Scientist: The target is the CUB domain of mouse complement C1r subcomponent-like protein: SVLLAQQSPQQLTSPGYPEPYLKGQESHTDIEAPEGFAVRLTFQDFDLEPSPDCEGDSVTISTGGTDATRLCGRQGSPLGNPPGHREFVSSGRSLRLTFQAHSSSKSKITHLHKGFLALYQAV

The starting binder is a nanobody: QWQLVESGGGLVQAGGSLRLSCTASGFTFRRYSFGWYRQTAGNEREWVAFITNIGSTTYADSVKGRFTISRDNAKNTVYLQMNSLKPEDTAVYYCAAQKLNSPKYSWGQGTPVTVSS

In silico complex, binder last:
Amino acid sequence: SVLLAQQSPQQLTSPGYPEPYLKGQESHTDIEAPEGFAVRLTFQDFDLEPSPDCEGDSVTISTGGTDATRLCGRQGSPLGNPPGHREFVSSGRSLRLTFQAHSSSKSKITHLHKGFLALYQAV
Amino acid sequence: QWQLVESGGGLVQAGGSLRLSCTASGFTFRRYSFGWYRQTAGNEREWVAFITNIGSTTYADSVKGRFTISRDNAKNTVYLQMNSLKPEDTAVYYCAAQKLNSPKYSWGQGTPVTVSS
């Protein structure tokens, strides 16, 4: 999907948040700001299954340029790479967020994860 | 049928404080995020503060350090504590509700605030 950022905060969540996300879900979101603005995104809640290098469930943030940041785990946990209080600011007018829940039946099923709540705005 | 009702506005001298309230009815309060906005005559509404369904907050630069947004889920009420008020804060203040996963806002009727110098 494509979202248009405004100077006031706007919400973006994983599918079904705050209910636990389902395995096999994914979403692709492009956020565009008006000319002369960048997109700033922060996570207000983040709870994904952790994995080494976030190879399992992940949120991937692309701010432009050459790098993307892959996130997983839960705020306050040493496991995975949770976003903490980091601000993600696009280099241009666009920021891409990709959510991917690994559809593996090998994980322990007793753990349920909410997904994420993010705020974005044009800055 | 849902409603948002603001209260607590009034006249206050510069440097003073006011506390605005926004009481919500007719929907599941805990599943909504809320914002305060303000508007002066002839201008567009300006965002002031935002509080998520889990209680995290963010503020416009013009009010950081002076205003505090909070919520009480048991009372279905959102608050805006306004301290160190300036004449520039004079406006009609509106509460707005946003359901998770929705771009649309539901608005209250507004409560006027006047800050005299």
């Amino acid at each position: 999907s494509v979202l248009l950022a405004q100077q006031s905060p706007q919400q973006l969540t994983s599918p079904g948040y705050p209910e636990p996300y389902l395995k096999g879900q994914e979403s692709h979101t492009d956020i565009e700001a008006p000319e002369g603005f960048a997109v700033r995104l922060t996570f207000q809640d983040f709870d994904l299954e952790p994995s080494p290098d976030c190879e399992g469930d992940s949120v991937t943030i692309s701010t432009g340029g050459t790098d993307a940041t892959r996130l997983c785990g839960r705020q306050g946990s040493p496991l995975g790479n949770p976003p903490g209080h980091r601000e993600f600011v696009s280099s241009g007018r666009s920021l891409r967020l990709t959510f991917q829940a690994h559809s593996s039946s090998k994980s322990k099923i007793t753990h349920l994860h909410k997904g994420f709540l993010a705020l974005y705005q044009a800055v | 049928q849902w409603q948002l009702v603001e209260s607590g506005g009034g006249l206050v001298q510069a440097g003073g404080s006011l506390r605005l309230s926004c009481t919500a009815s007719g929907f599941t309060f805990r599943r909504y995020s809320f914002g305060w906005y303000r508007q002066t005559a002839g201008n567009e509404r300006e965002w002031v503060a935002f509080i998520t369904n889990i209680g995290s907050t963010t503020y416009a630069d013009s009010v950081k350090g002076r205003f505090t947004i909070s919520r009480d889920n048991a009372k279905n009420t959102v608050y805006l504590q306004m301290n160190s008020l300036k004449p520039e804060d004079t406006a009609v203040y509106y509460c707005a509700a946003q359901k998770l996963n929705s771009p649309k806002y539901s608005w209250g009727q507004g409560t006027p605030v006047t800050v005299s110098s």

Where do they meet?

Colleague: On target strands bearing Q11, T13, Q44, D45, L117 and L119, and loops bearing S8, P9 and Y17. The binder uses all three CDR loops and framework residue W47, numbered sequentially rather than by an antibody scheme. All structures and outcomes here are computed, not measured.

Scientist: The starting design is our template. Binder N101, in CDR3, hydrogen-bonds to target T13. Could N101S cost some predicted grip?

Colleague: No, the predicted grip stays about the same, and the template is unchanged. Serine makes no lasting contact, which suggests that this hydrogen bond is dispensable.

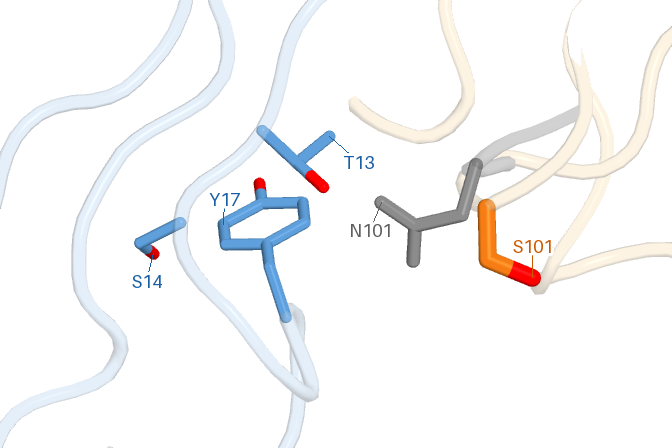
N101S near target T13, S14 and Y17, with the old side chain gray, the new one orange and target residues blue. In every panel, a dashed line is a polar contact in that particular model; the text counts only contacts that most of the models share.

Scientist: Binder F50, in CDR2, rests against target P9, Q11 and L119. Tell me whether F50Q leaves predicted binding better or worse.

Colleague: Far worse, by the prediction. The candidate has no reliable placement on the target. A flexible, polar amide probably cannot replace a ring lying across proline and leucine.

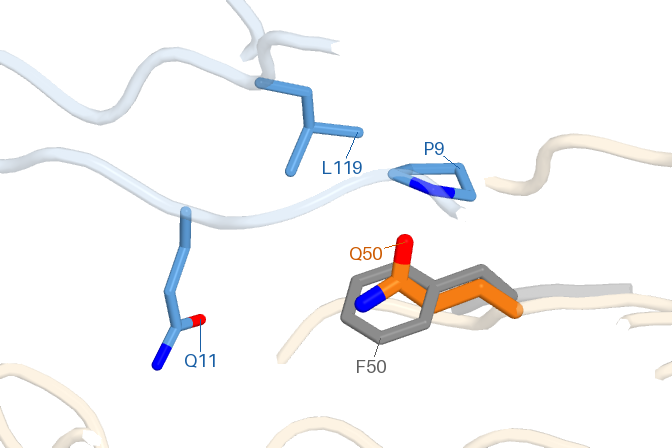
F50Q beside target P9, Q11 and L119.

Scientist: How does F50S, replacing that same ring, stack up against the template?

Colleague: Far behind in predicted binding, again without a trustworthy pose. Little serine would presumably leave the nonpolar patch uncovered. F50 stays.

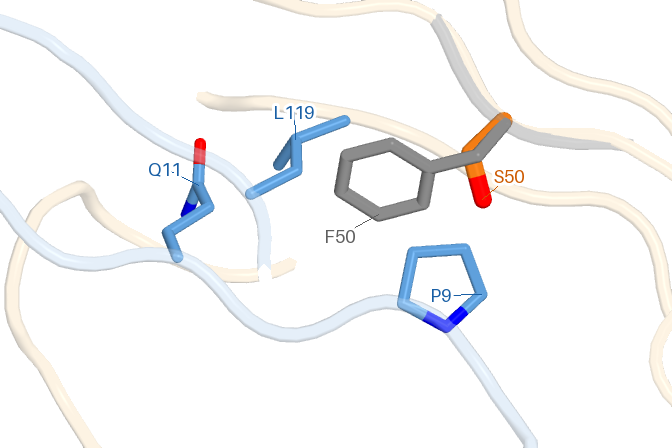
F50S laid onto the template's pose, with target P9, Q11 and L119.

Scientist: Binder S33, in CDR1, hydrogen-bonds to target Q11. Binder T52 meets target L117 and L119, S56 meets Q44, and N101 bonds to T13. How does combining S33P, T52L, S56T and N101G compare with the template?

Colleague: Its predicted affinity falls far short, and no convincing pose emerges. Proline removes a hydroxyl and leucine may crowd the interface, but no single edit can be blamed.

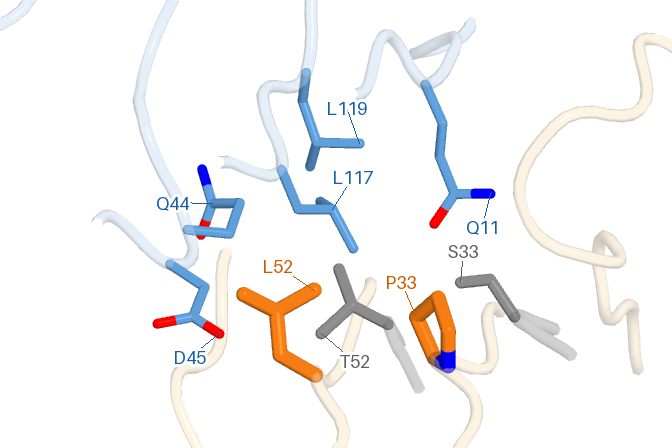
T52L and S33P with target Q11, Q44, L117 and L119.

Scientist: Binder T58, in CDR2, touches target P9, while Q98, in CDR3, lies against target Q11 and hydrogen-bonds to it. Would T58W with Q98N hurt the modelled grip?

Colleague: Yes, modelled binding weakens greatly, so neither is kept. The placement is uncertain. Tryptophan may be too bulky, though its effect cannot be separated from shortening Q98.

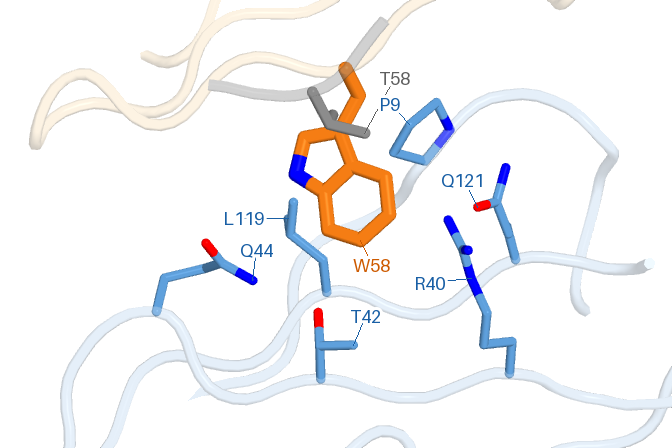
T58W with target P9, L119, Q121 and their neighbours.

Scientist: Is Q98T alone, replacing that partner of target Q11, likely to make the binder stickier?

Colleague: Yes, it is predicted to be stickier and becomes the template. T98 only grazes Q11, while binder L100 gains contact with target L117. Binder K64 also nears target R40, a potentially repulsive pairing. Perhaps the smaller side chain lets CDR3 settle well enough to outweigh that and the lost bond.

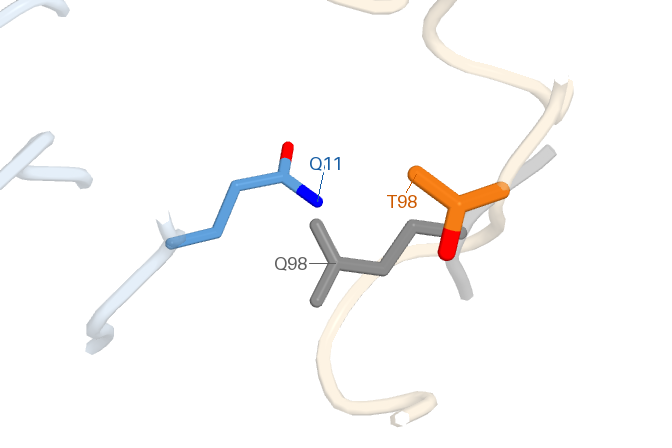
Q98T beside target Q11.

Scientist: Binder S33 bonds to target Q11, which K99 brushes. Binder I54 contacts target Q44, D45 and L117, and binder L100 contacts Y17 and L117. Could S33T, I54S, K99T and L100Q together cost some grip?

Colleague: Yes, the predicted grip loosens sharply, with no dependable pose, so the template stands. Making two nonpolar contacts polar is a plausible cause, but the edits are not separated.

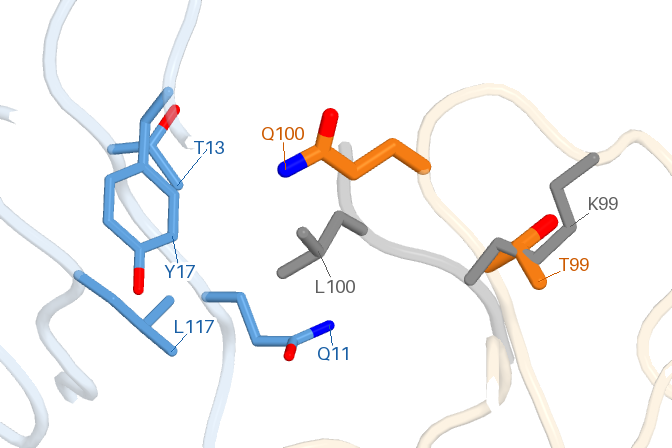
L100Q and K99T laid onto the template's pose, with target Q11, T13, Y17 and L117.

Scientist: I54H changes that same CDR2 contact, and Y105L replaces a CDR3 tyrosine that now just skims target P9. Does the pair leave binding better or worse?

Colleague: Predicted binding is far worse, and the pose is unresolved. Histidine may suit target L117 less than isoleucine does, although either edit could contribute. Neither is adopted.

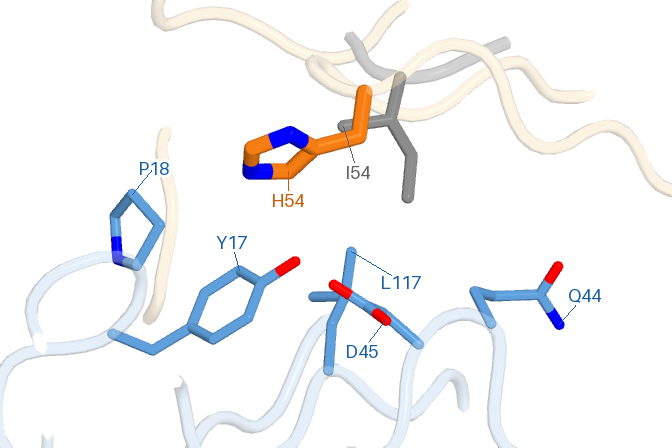
I54H with target Y17, P18, Q44, D45 and L117.

Scientist: How does I54M alone stack up, replacing the isoleucine against target Q44, D45 and L117?

Colleague: Far behind the template in computed binding, with no credible placement. Methionine is also nonpolar, so isoleucine's compact, branched shape probably matters.

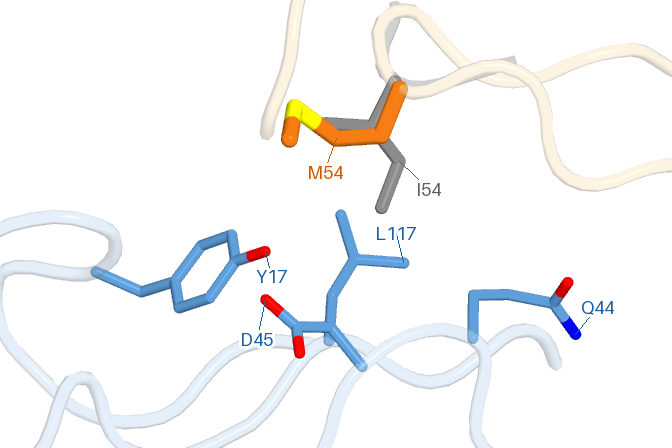
I54M with target Y17, Q44, D45 and L117.

Scientist: Binder L100 lies against target Y17 and L117. I would like to know how L100F compares with the template.

Colleague: It falls short in predicted affinity and is dropped. The ring keeps both contacts and adds target Q11, T13 and P18, while binder N101 bonds to T13's backbone. Those gains don't explain the decline, but they show that touching more need not help.

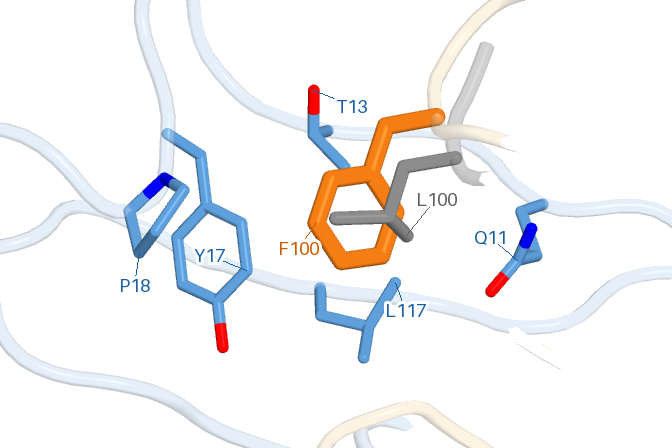
L100F among target Q11, T13, Y17, P18 and L117.

Scientist: In CDR2, S56 touches and hydrogen-bonds to target Q44, while T57 has no regular partner. Would S56G with T57L hurt the grip?

Colleague: Yes, binding is expected to weaken, so the template holds. Both new residues merely brush Q44. Losing serine's hydroxyl may be responsible, though the leucine could also matter.

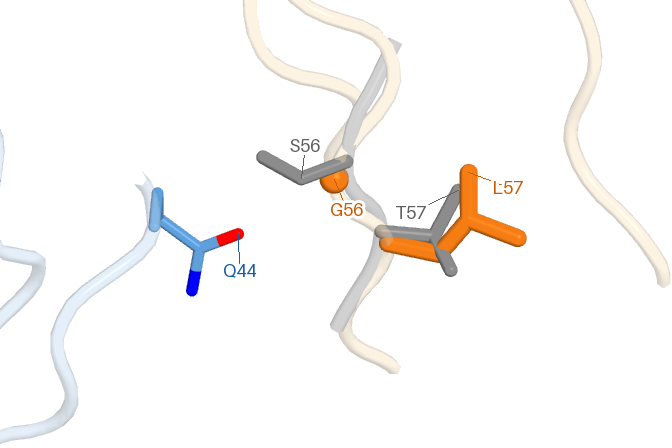
S56G and T57L beside target Q44.

Scientist: Back at binder I54, against target Q44, D45 and L117, is I54Y likely to make the binder stickier?

Colleague: No, it is predicted to be far less sticky, without a reliable pose. Tyrosine may be too large for a spot that seems to select isoleucine's shape. I54 stays.

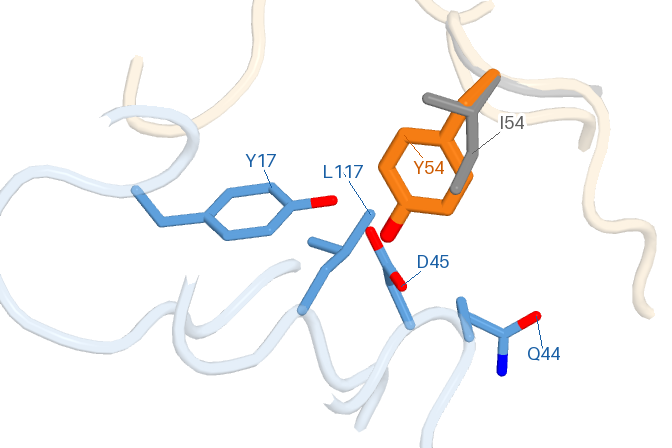
I54Y laid onto the template's pose, with target Y17, Q44, D45 and L117.

Scientist: Binder N53 and P103 lack stable contacts, K99 grazes target Q11, and N101 bonds to target T13. Could N53H, K99S, N101G and P103N together cost some grip?

Colleague: No, the predicted grip tightens, and all four enter the template. H53, in CDR2, meets target Y17. The backbones of binder S99 and S102 hydrogen-bond to target Q11, while N103 bonds to Q11's backbone and touches Q10. G101 only skims Q11 and T13. Binder L100 gains target P18, and T52 loses L119. CDR3 seems to fit the strand's polar groups better, but no edit can take sole credit.

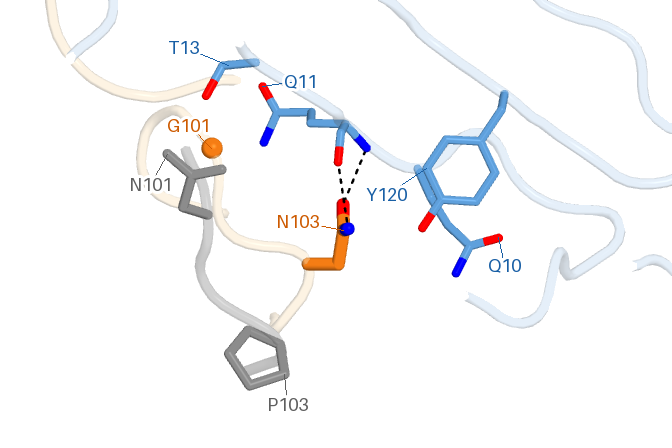
N101G and P103N with target Q10, Q11, T13 and Y120.

Scientist: Binder T58 touches target P9, and Y105 now hydrogen-bonds to P9's backbone. Tell me whether T58V with Y105L leaves binding better or worse.

Colleague: Better, as modelled, making this the template. V58 reaches both P9 and L119, while L105 has no persistent contact. Binder T52 regains target L119, and binder K64 is no longer close to target R40. Swapping threonine's hydroxyl for a methyl plausibly suits the nonpolar patch, though either edit may drive the gain.

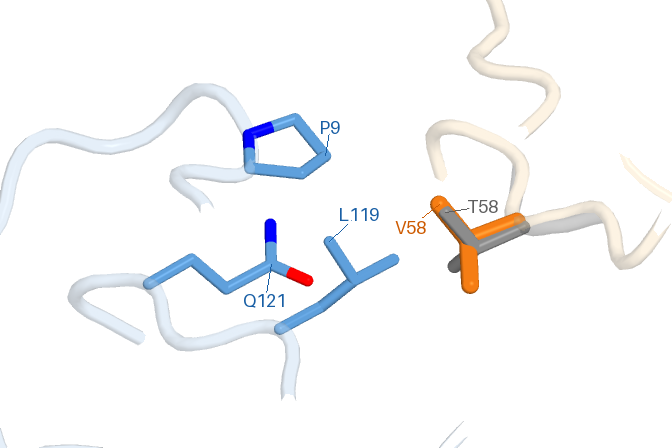
T58V with target P9, L119 and Q121.

Scientist: Binder S102 bonds through its backbone to target Q11. How does S102N stack up?

Colleague: Roughly level in predicted binding, so serine stays. Asparagine makes the same backbone bond, which probably explains why the swap matters little.

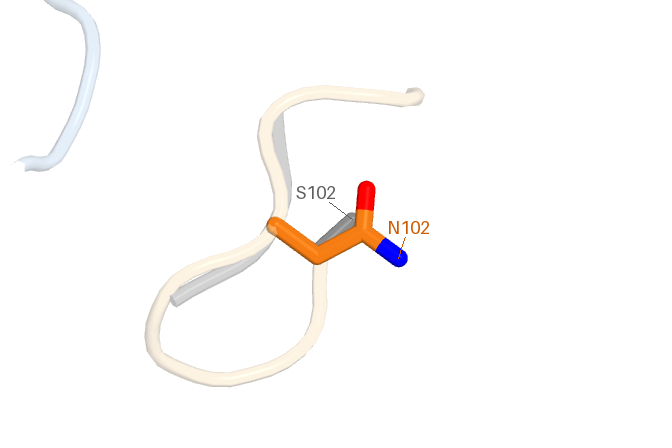
S102N, with no target residue near enough to draw.

Scientist: Binder T52 sits against target Q44, L117 and L119. How does T52F compare with the template in affinity?

Colleague: It is predicted to fall far short and is not kept. F52 retains those partners and adds target Q11, but binder F50 loses Q11 and L119, and S56 no longer nestles against Q44. The ring apparently displaces its own neighbours.

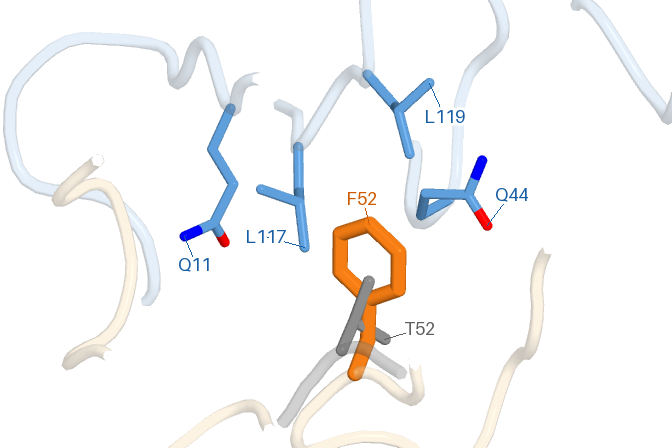
T52F among target Q11, Q44, L117 and L119.

Scientist: Binder L100 now rests on target Y17 and P18. Would L100I hurt the grip?

Colleague: No, the predicted grip improves, and I100 joins the template. It touches the same residues, while binder T52 loses target L119, so the contacts don't explain the gain. Branching nearer the backbone may simply fit better.

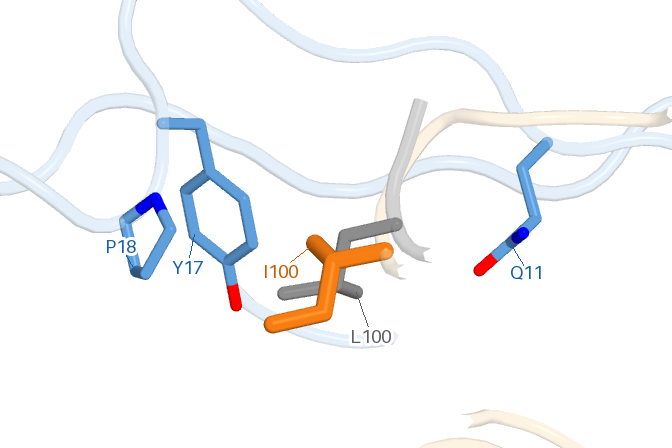
L100I with target Q11, Y17 and P18.

Scientist: Binder S33 hydrogen-bonds to target Q11. Is S33Y likely to make the binder stickier?

Colleague: No, it is computed to be far less sticky. Y33 keeps the bond and presses on target Q11 and L117, and binder G101 adds a backbone bond to Q11. However, binder F50 loses P9 and Q11, and V58 loses P9. The added bulk probably pries CDR2 away, and S33 stays.

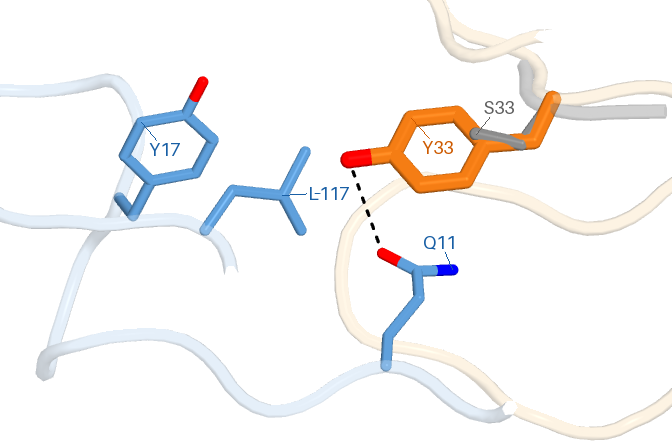
S33Y with target Q11, Y17 and L117.

Scientist: Which design comes out best overall?

Colleague: The one carrying N53H, T58V, Q98T, K99S, L100I, N101G, P103N and Y105L. It is predicted to bind far better than the start, with a confidently modelled interface: QWQLVESGGGLVQAGGSLRLSCTASGFTFRRYSFGWYRQTAGNEREWVAFITHIGSTVYADSVKGRFTISRDNAKNTVYLQMNSLKPEDTAVYYCAATSIGSNKLSWGQGTPVTVSS

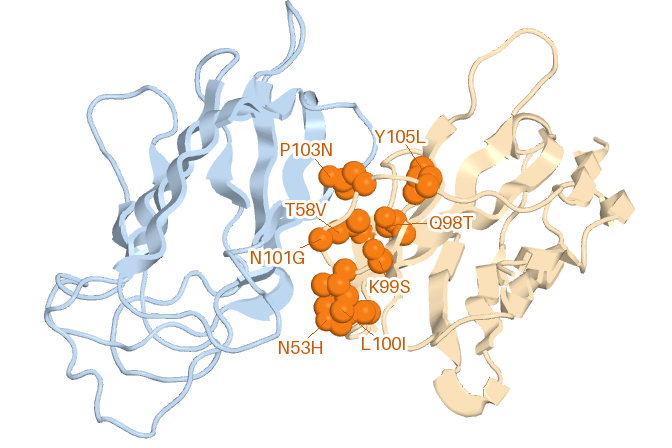
The whole final complex, with the target pale blue, the binder pale orange and side chains that differ from the start as orange spheres.

Scientist: What does this target want from a binder?

Colleague: The predictions favor closely fitted, largely nonpolar cover over target P9, L117 and L119. Binder W47 and the ring of F50 supply it, with compact side chains at 52 and 58. They also favor isoleucine at binder 54, beside target D45, and at 100, against target Y17 and P18, with H53 sharing Y17.

On the polar side, they favor hydrogen bonds around target Q11, from a small serine at binder 33, the backbones of 99 and 102, and asparagine at 103. Binder 98 does better as threonine than as glutamine, and S56 supplies a bond to target Q44. The original bonds from binder 101 and 105 appear expendable.

They argue against polar replacements for F50, departures from isoleucine at 54, and aromatic rings at 33, 52 or 100. Extra contacts look like a poor trade when they pull F50 off its partners.